Tuning a minibinder against a RelE/ParE family toxin

The target is a RelE/ParE family toxin from a type II toxin-antitoxin system of Sphingomonadales. The site spans two helices, rich in acidic residues around a nonpolar patch, and a neighbouring strand.

Target sequence: MTLRFAPEAEQDLLAIAEFIGEDNPDRAADYIEEIIGFCTELEDRPLAYRLRHEWGQAVRAARYGSYLVIYECPDDAVLILRILRGRRDVGSILRDT

Starting minibinder, 86 residues: MSREERKRRRAERLDARKDRALRRFSEAADRGASEREVKRFKRRLLRLWIRLVRVARGLPNFEVPHGLLEAVKNPSRRAEARRRAR

Predicted complex (target, then binder):
């Protein structure tokens, strides 16, 4: 199983880190590592989170703190699509991606 | 030199430092450095990347590099080569 990040997910994570790093630069780096570690655990249990048919045919979502990790499991991969703040309109965001 | 050009040169210098930090991270993993040592290089790389994004945010036509998350997940060239061979 291969963990991959869509370009949009990487941009999402960097934007989160930039926001945190305005006042806490060390915390921003730690937080990126925490989220990467969380996503890496999905390689071992890719189907641990239910399908979210309202957002896409094969889309799943896993919560880490205030953020929702949006992913799919195509073939032999775990593809991280987005990493979003919890109150955002996920369906709309995924359609525009 | 204009303000925009100074910002661009700073971003270019940070990008070069980020590339060197990436190489050091990869080299530490390849030589089997301790988990603590590899983590220290990883943190340095991430800090430079975050700083680069902050500086580049206001620059037109500056492409922020991607692929950092793949690099930090798979730090060793040996592990990377193994994945590619599949």
């Amino acid at each position: 199983m291969t963990l991959r990040f869509a370009p949009e997910a990487e941009q999402d994570l960097l934007a989160i880190a930039e926001f945190i790093g305005e006042d806490n630069p060390d915390r921003a780096a730690d937080y990126i590592e925490e989220i990467i570690g969380f996503c890496t655990e999905l390689e071992d249990r890719p189907l641990a989170y239910r399908l979210r048919h309202e957002w896409g045919q094969a889309v799943r979502a896993a919560r880490y703190g205030s953020y929702l990790v949006i992913y799919e499991c195509p073939d032999d991969a775990v593809l991280i699509l987005r990493i979003l703040r919890g109150r955002r309109d996920v369906g709309s965001i995924l359609r525009d991606t | 030199m204009s303000r925009e050009e100074r910002k661009r040169r700073r971003a270019e210098r940070l990008d070069a430092r980020k590339d060197r930090a990436l190489r050091r991270f990869s080299e530490a993993a390849d030589r089997g450095a301790s988990e603590r040592e590899v983590k220290r290089f990883k943190r340095r790389l991430l800090r430079l990347w975050i700083r680069l994004v902050r500086v580049a945010r206001g620059l037109p036509n500056f492409e922020v590099p991607h692929g950092l998350l793949e690099a930090v997940k798979n730090p060793s060239r040996r592990a990377e080569a193994r994945r590619r061979a599949r």

All structures and effects described here are computed predictions, plausible but unverified by measurement. Each mutant is made from the working design, the best so far, and compared with it. Residues belong to the binder unless identified as the target's.

Is the R57H mutant worse at binding than the starting design?

Result: Yes, it is predicted to be worse. R57, in binder helix 2, forms a salt bridge with target E18. Histidine is shorter and mostly uncharged, so it probably cannot keep that bridge, and the mutant has no reliable placement on the target.

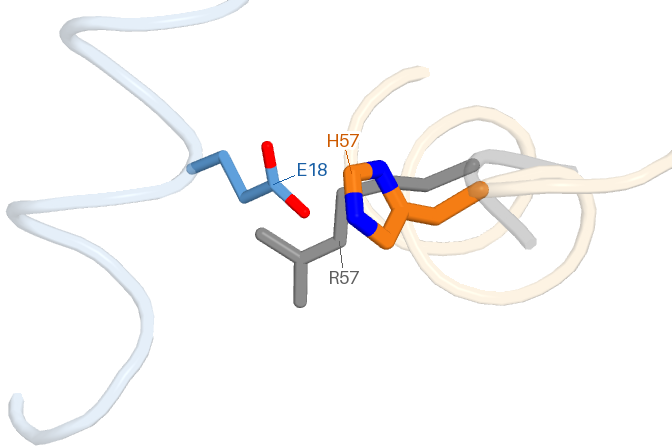
R57H overlaid on the earlier pose by target E18, with the old side chain gray, the new one orange and target residues blue. Here and below, any dashes link polar atoms that lie close in one sampled model; some don't hold up in repeat predictions, and the text doesn't count them.

How do I50R and E70R change affinity for the target?

Result: They are predicted to lower it sharply. I50 rests against target A17, A28 and I32, while E70, in helix 3, hydrogen-bonds to the backbone of target F5. No dependable complex emerges. Burying arginine in a nonpolar patch may be costly, but either substitution could be responsible.

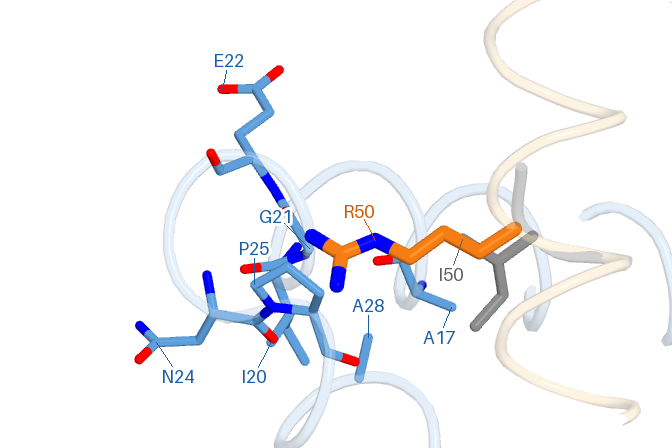
I50R overlaid on the earlier pose near target A17, G21, P25 and A28.

What effect do R43V and H66M have on binding?

Result: Unfavourable, as predicted binding suffers. R43 in helix 2 pairs with target D30, and loop residue H66 grazes target E10. Valine cannot form a salt bridge, which may matter, though the new contacts are too uncertain to read.

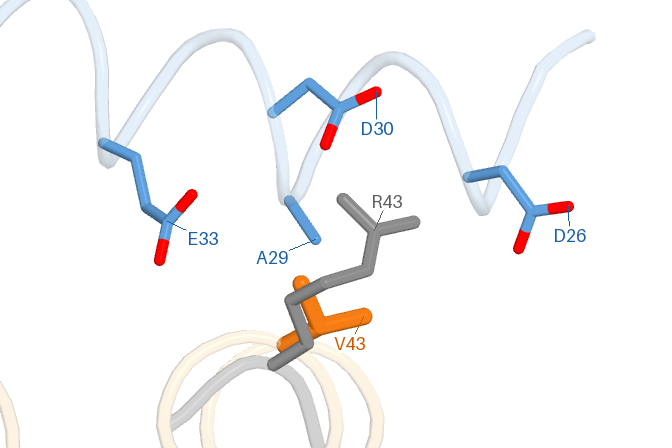
R43V overlaid on the earlier pose near target D26, A29, D30 and E33.

In what direction, if any, would K42R move binding?

Result: Upward, by prediction. K42 in helix 2 only leans on target E33, whereas arginine forms a salt bridge with it, plausibly through its longer reach and broader charged group. L46 also gains contact with target E33, I50 with target A29, and R54 with the backbone of target G21. K42R is carried forward.

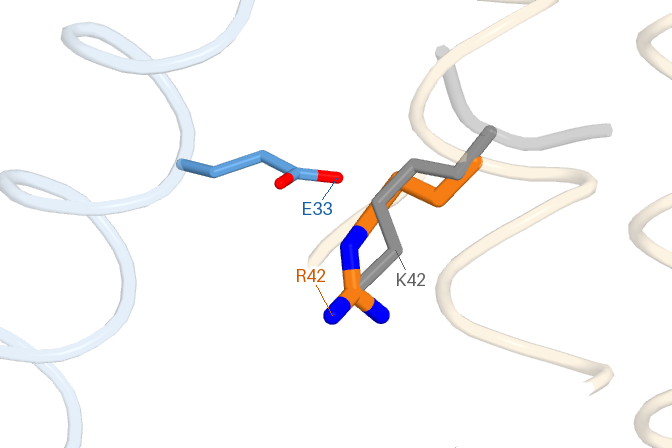
K42R beside target E33.

Is the mutant with R43K and L69A worse at binding than the working design?

Result: No, it is predicted to be better. K43 keeps the bridge to target D30 but gives up target E33. In helix 3, A69 still meets target F5 and I36, loses target L13, and makes a backbone hydrogen bond to target E10. E70 gains a similar bond and V72 reaches target I36, although L46 and I50 lose some packing. Alanine may let helix 3 settle closer, but its effect is not isolated. Both substitutions are kept.

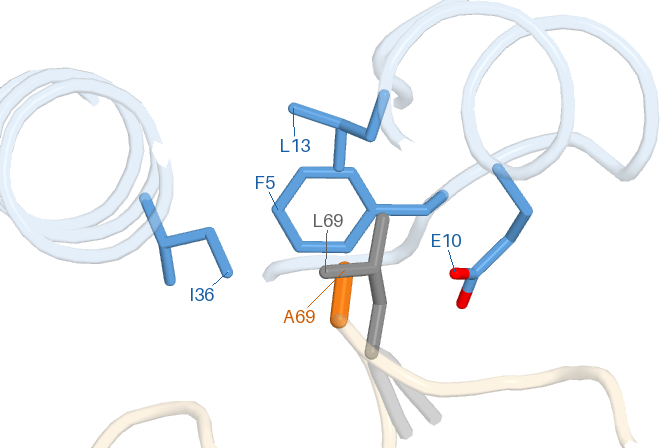
L69A among target F5, E10, L13 and I36.

How do R57H and R77K change affinity?

Result: They probably lower it greatly, with no convincing complex predicted. R57 bridges to target E18, and R77, in helix 4, to target E43 and D44. Lysine retains the charge, so histidine, already unfavourable alone, is the likelier cause.

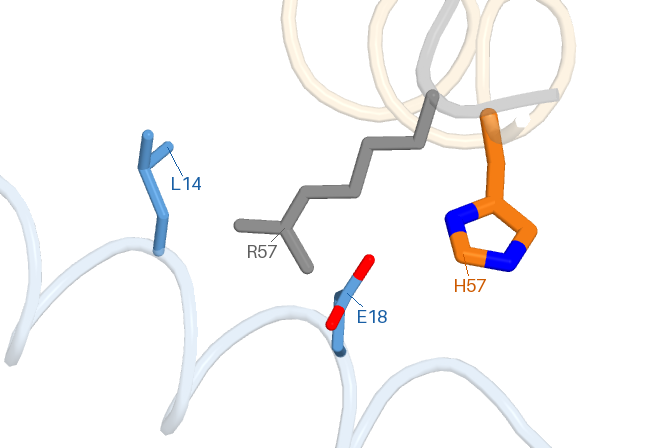
R57H overlaid on the earlier pose near target L14 and E18.

How would you characterise the effect of I50L and R54L?

Result: Strongly unfavourable for predicted binding. In helix 2, I50 fits against target A17 and A29, and R54 hydrogen-bonds to the backbone of target G21. Leucine changes the shape of the first and lacks the polar tip of the second. Either could explain why the mutant finds no clear position.

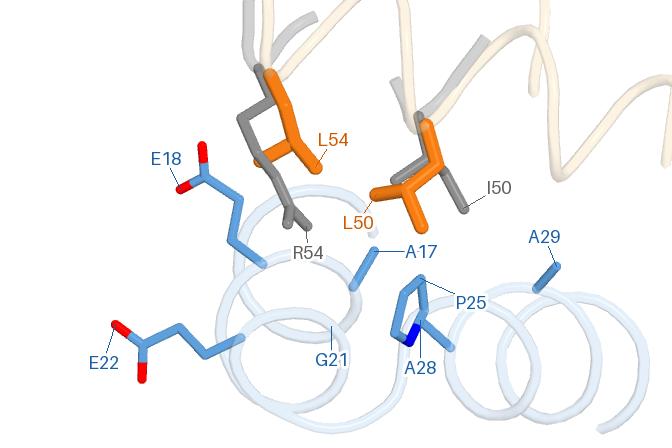
I50L and R54L overlaid on the earlier pose near target A17, G21 and A29.

Which way, if any, would K43Q and E70K move binding?

Result: Steeply downward, in the prediction. Glutamine removes the charge that pairs with target D30. Lysine reverses the charge at position 70, which bonds to target F5 and E10, and might be repelled by nearby target R4. The bound arrangement is unresolved, so these remain inferences.

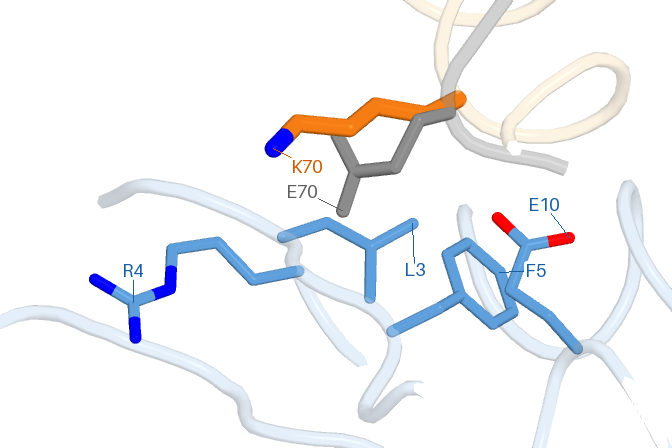
E70K overlaid on the earlier pose near target L3, R4, F5 and E10.

Is the mutant with R20A, R54A and K73V a worse binder than the working design?

Result: Yes, it is predicted to be far worse. Position 20, in helix 1, has no lasting contact before or after. R54 and K73, the latter in helix 3, lose their hydrogen bonds to the backbone of target G21 and L3. The binder shifts, placing V73 against target P25 and breaking E70's hydrogen bonds. No single substitution can be blamed.

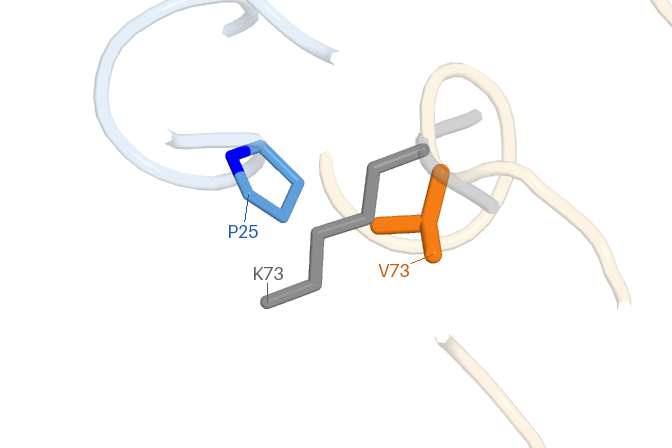
K73V near target P25, with the old binder overlaid on the new pose.

How do R57K, K73E and R77E change affinity?

Result: They are expected to lower it greatly. K57 still bridges to target E18, but E77 loses target E43 and D44, perhaps through repulsion between like charges. The binder moves, E73 trades target L3 for target R4 and F5, and A69 loses its nonpolar contacts.

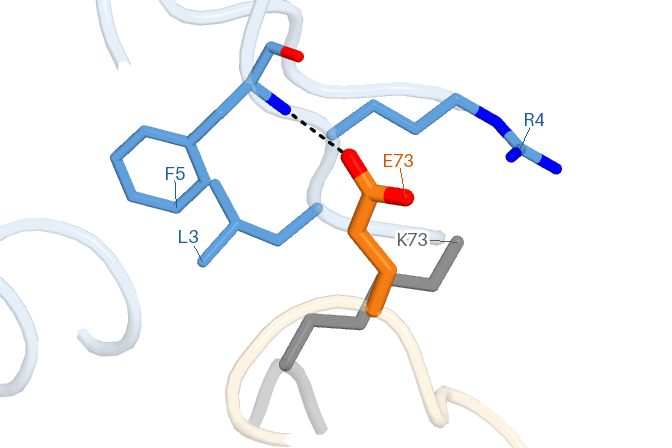
K73E near target L3, R4 and F5, with the old binder overlaid on the new pose.

What effect do R42N and N74H have on binding?

Result: Very unfavourable, with modelled binding much reduced. R42 bridges to target E33, and loop residue N74 lies against target T40. Short, neutral asparagine cannot replace that bridge, but without a trustworthy structure the share of each substitution is unknown.

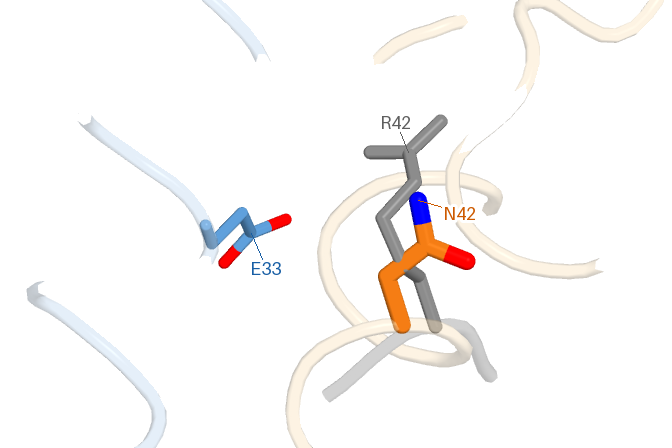
R42N overlaid on the earlier pose beside target E33.

In what direction, if any, would P65G and G67N move binding?

Result: Far downward, as computed. In the loop before helix 3, position 65 loses a faint contact with target L14, while N67 presses more closely on target E10. E70 loses its bonds to target F5 and E10, and A69 leaves target I36. Proline and glycine strongly influence backbone shape, so the altered loop may misplace the helix.

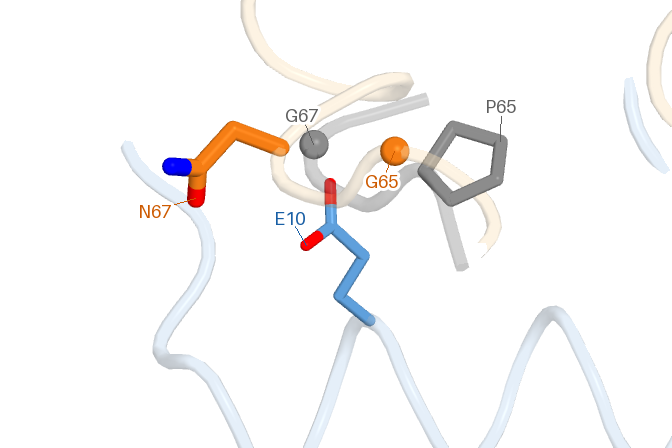
G67N and P65G near target E10.

Is R57H alone worse at binding than the present working design?

Result: Yes, it is predicted to be far worse. R57 both lies against target E18 and pairs with its charge. Histidine again yields no credible complex, suggesting that this position needs length and positive charge.

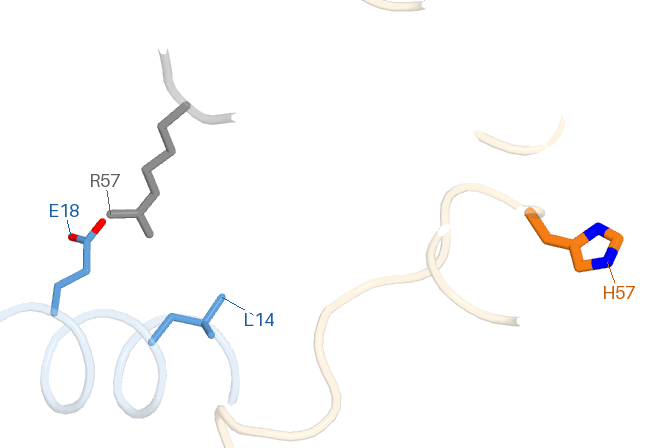
R57H overlaid on the earlier pose beside target L14 and E18.

How do E70T and K73V change affinity?

Result: They are predicted to raise it greatly. T70 keeps the hydrogen bond to the backbone of target F5, drops the one to target E10 and nestles against target R4. V73 exchanges a hydrogen bond for packing with target L3, F5 and T40, and L46 gains target I32 and I36. Compact, branched side chains seem to suit the strand. K73V also appears in an earlier, much poorer mutant, so its context matters. Both substitutions enter the working design.

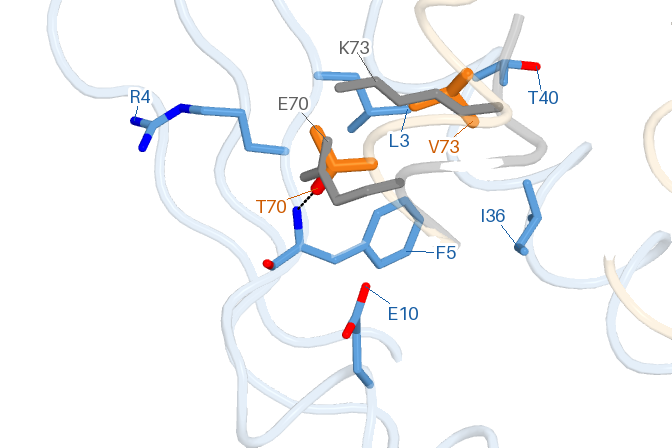
E70T and K73V near target L3, R4, F5 and T40.

How would you characterise the effect of V53G, R57K and V72I?

Result: Favourable, as predicted binding improves. K57 keeps the bridge to target E18 and also lies along it, while G53 and I72 only brush target L14 and I36, where the valines pack more fully. Elsewhere K39 gains a bridge to target E33, W49 meets target L13 and H66 meets target P7, though some packing on target E33 goes. The gain may reflect this wider adjustment. All three are carried forward.

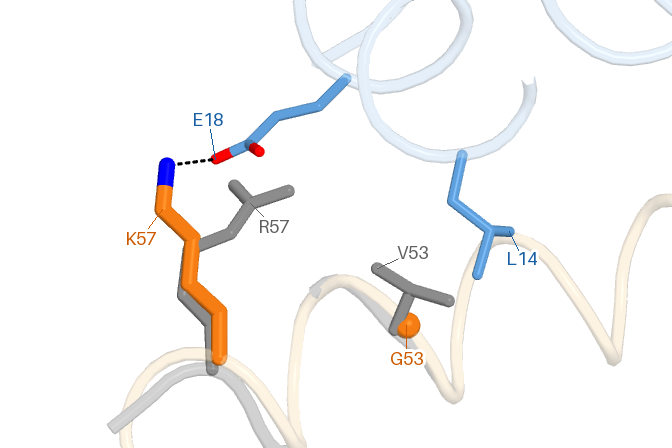
R57K and V53G near target L14 and E18, with the old binder overlaid on the new pose.

Which way, if any, would the binder substitutions D30S, R54A and I72V move binding?

Result: Neither way, as predicted binding stays about level. Position 30, in helix 1, and by now position 54 have no persistent contact, and either residue at 72 only skims target I36. Two contacts lapse elsewhere at little apparent cost. The working design is unchanged.

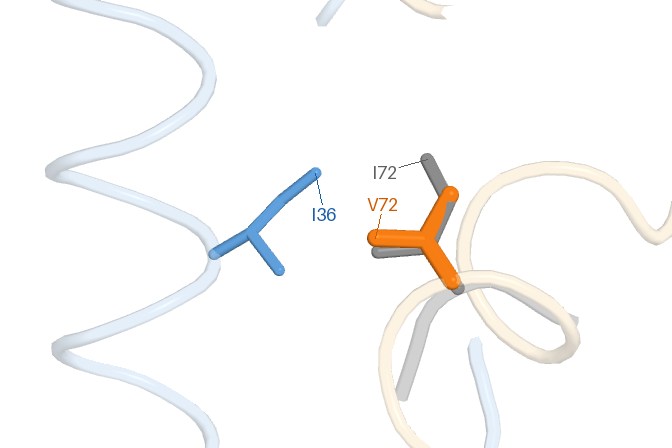
I72V beside target I36.

Is the mutant with R54A, H66P and I72V worse at binding than the working design?

Result: No, it is predicted to be roughly equivalent. Proline sits against target P7 as histidine does, and positions 54 and 72 again contribute little contact. These substitutions are not kept.

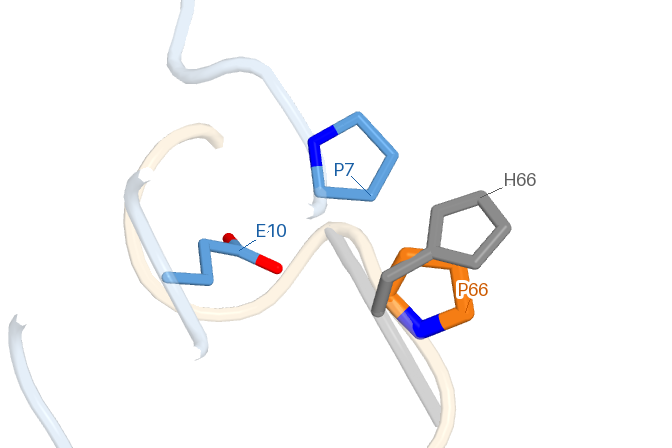
H66P near target P7 and E10.

How does L46R change affinity?

Result: It is expected to lower it sharply. L46, in helix 2, rests on target E33, and arginine adds a salt bridge there. However, K39 and R42 lose their bridges to that residue, and K43 loses target D30. The extra charge probably crowds partners that already serve this patch.

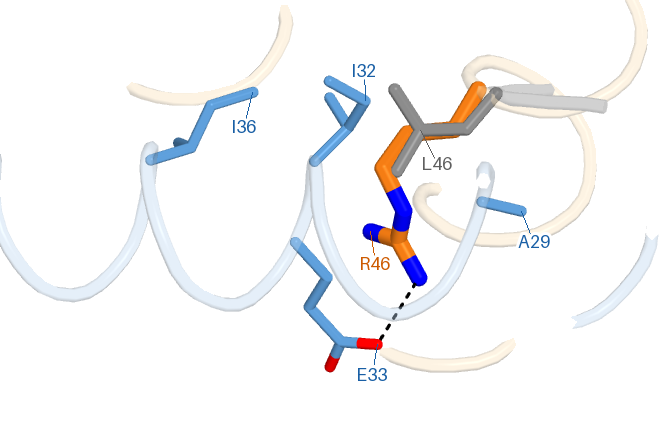
L46R among target A29, I32, E33 and I36.

What effect do R47G, L68R and N74E have on binding?

Result: Unfavourable, with predicted binding suffering badly. G47, in helix 2, loses the bridge to target D26, and E74 loses the hydrogen bond to the backbone of target L3. R68 keeps its backbone bond to target E10, but T70 lets go of the strand. A bridge gained between R77 and target E43 apparently cannot compensate.

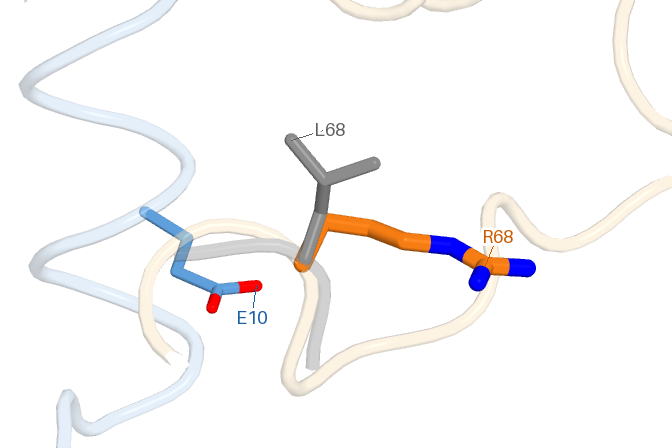
L68R beside target E10.

The best design overall carries K42R, R43K, V53G, R57K, L69A, E70T, V72I and K73V. It is predicted to bind far better than the start, with a confidently modelled interface.

Final sequence: MSREERKRRRAERLDARKDRALRRFSEAADRGASEREVKRFRKRLLRLWIRLGRVAKGLPNFEVPHGLATAIVNPSRRAEARRRAR

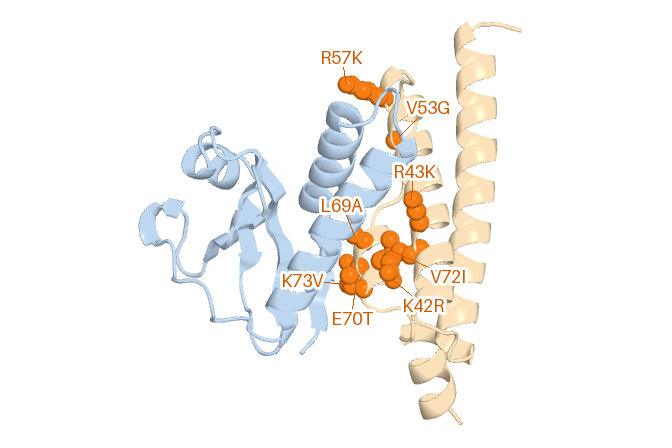
The final complex, with the target pale blue, the binder pale orange and side chains that differ from the start as orange spheres.

The predictions favour long, positive side chains along helix 2: K39 and R42 for target E33, K43 for target D30, R47 for target D26, and lysine or arginine at 57 for target E18. Between them they favour nonpolar residues, with leucine at 46, W49 over target L13 and L14, and I50 over target A17, A28 and A29.

Around helix 3, they favour backbone hydrogen bonds from positions 67 to 69 to target E10, with compact A69, T70 and V73 against the target's strand and N74 bonding to its backbone. Binder positions 30, 54, 66 and 72 appear tolerant of the substitutions tried in the final design. The predictions argue against histidine at 57 and arginine at 46. Less certainly, because these come in combination, they also disfavour positive charge at 50 or 70, removing the helix 2 salt bridges, and replacing the loop's P65 and G67.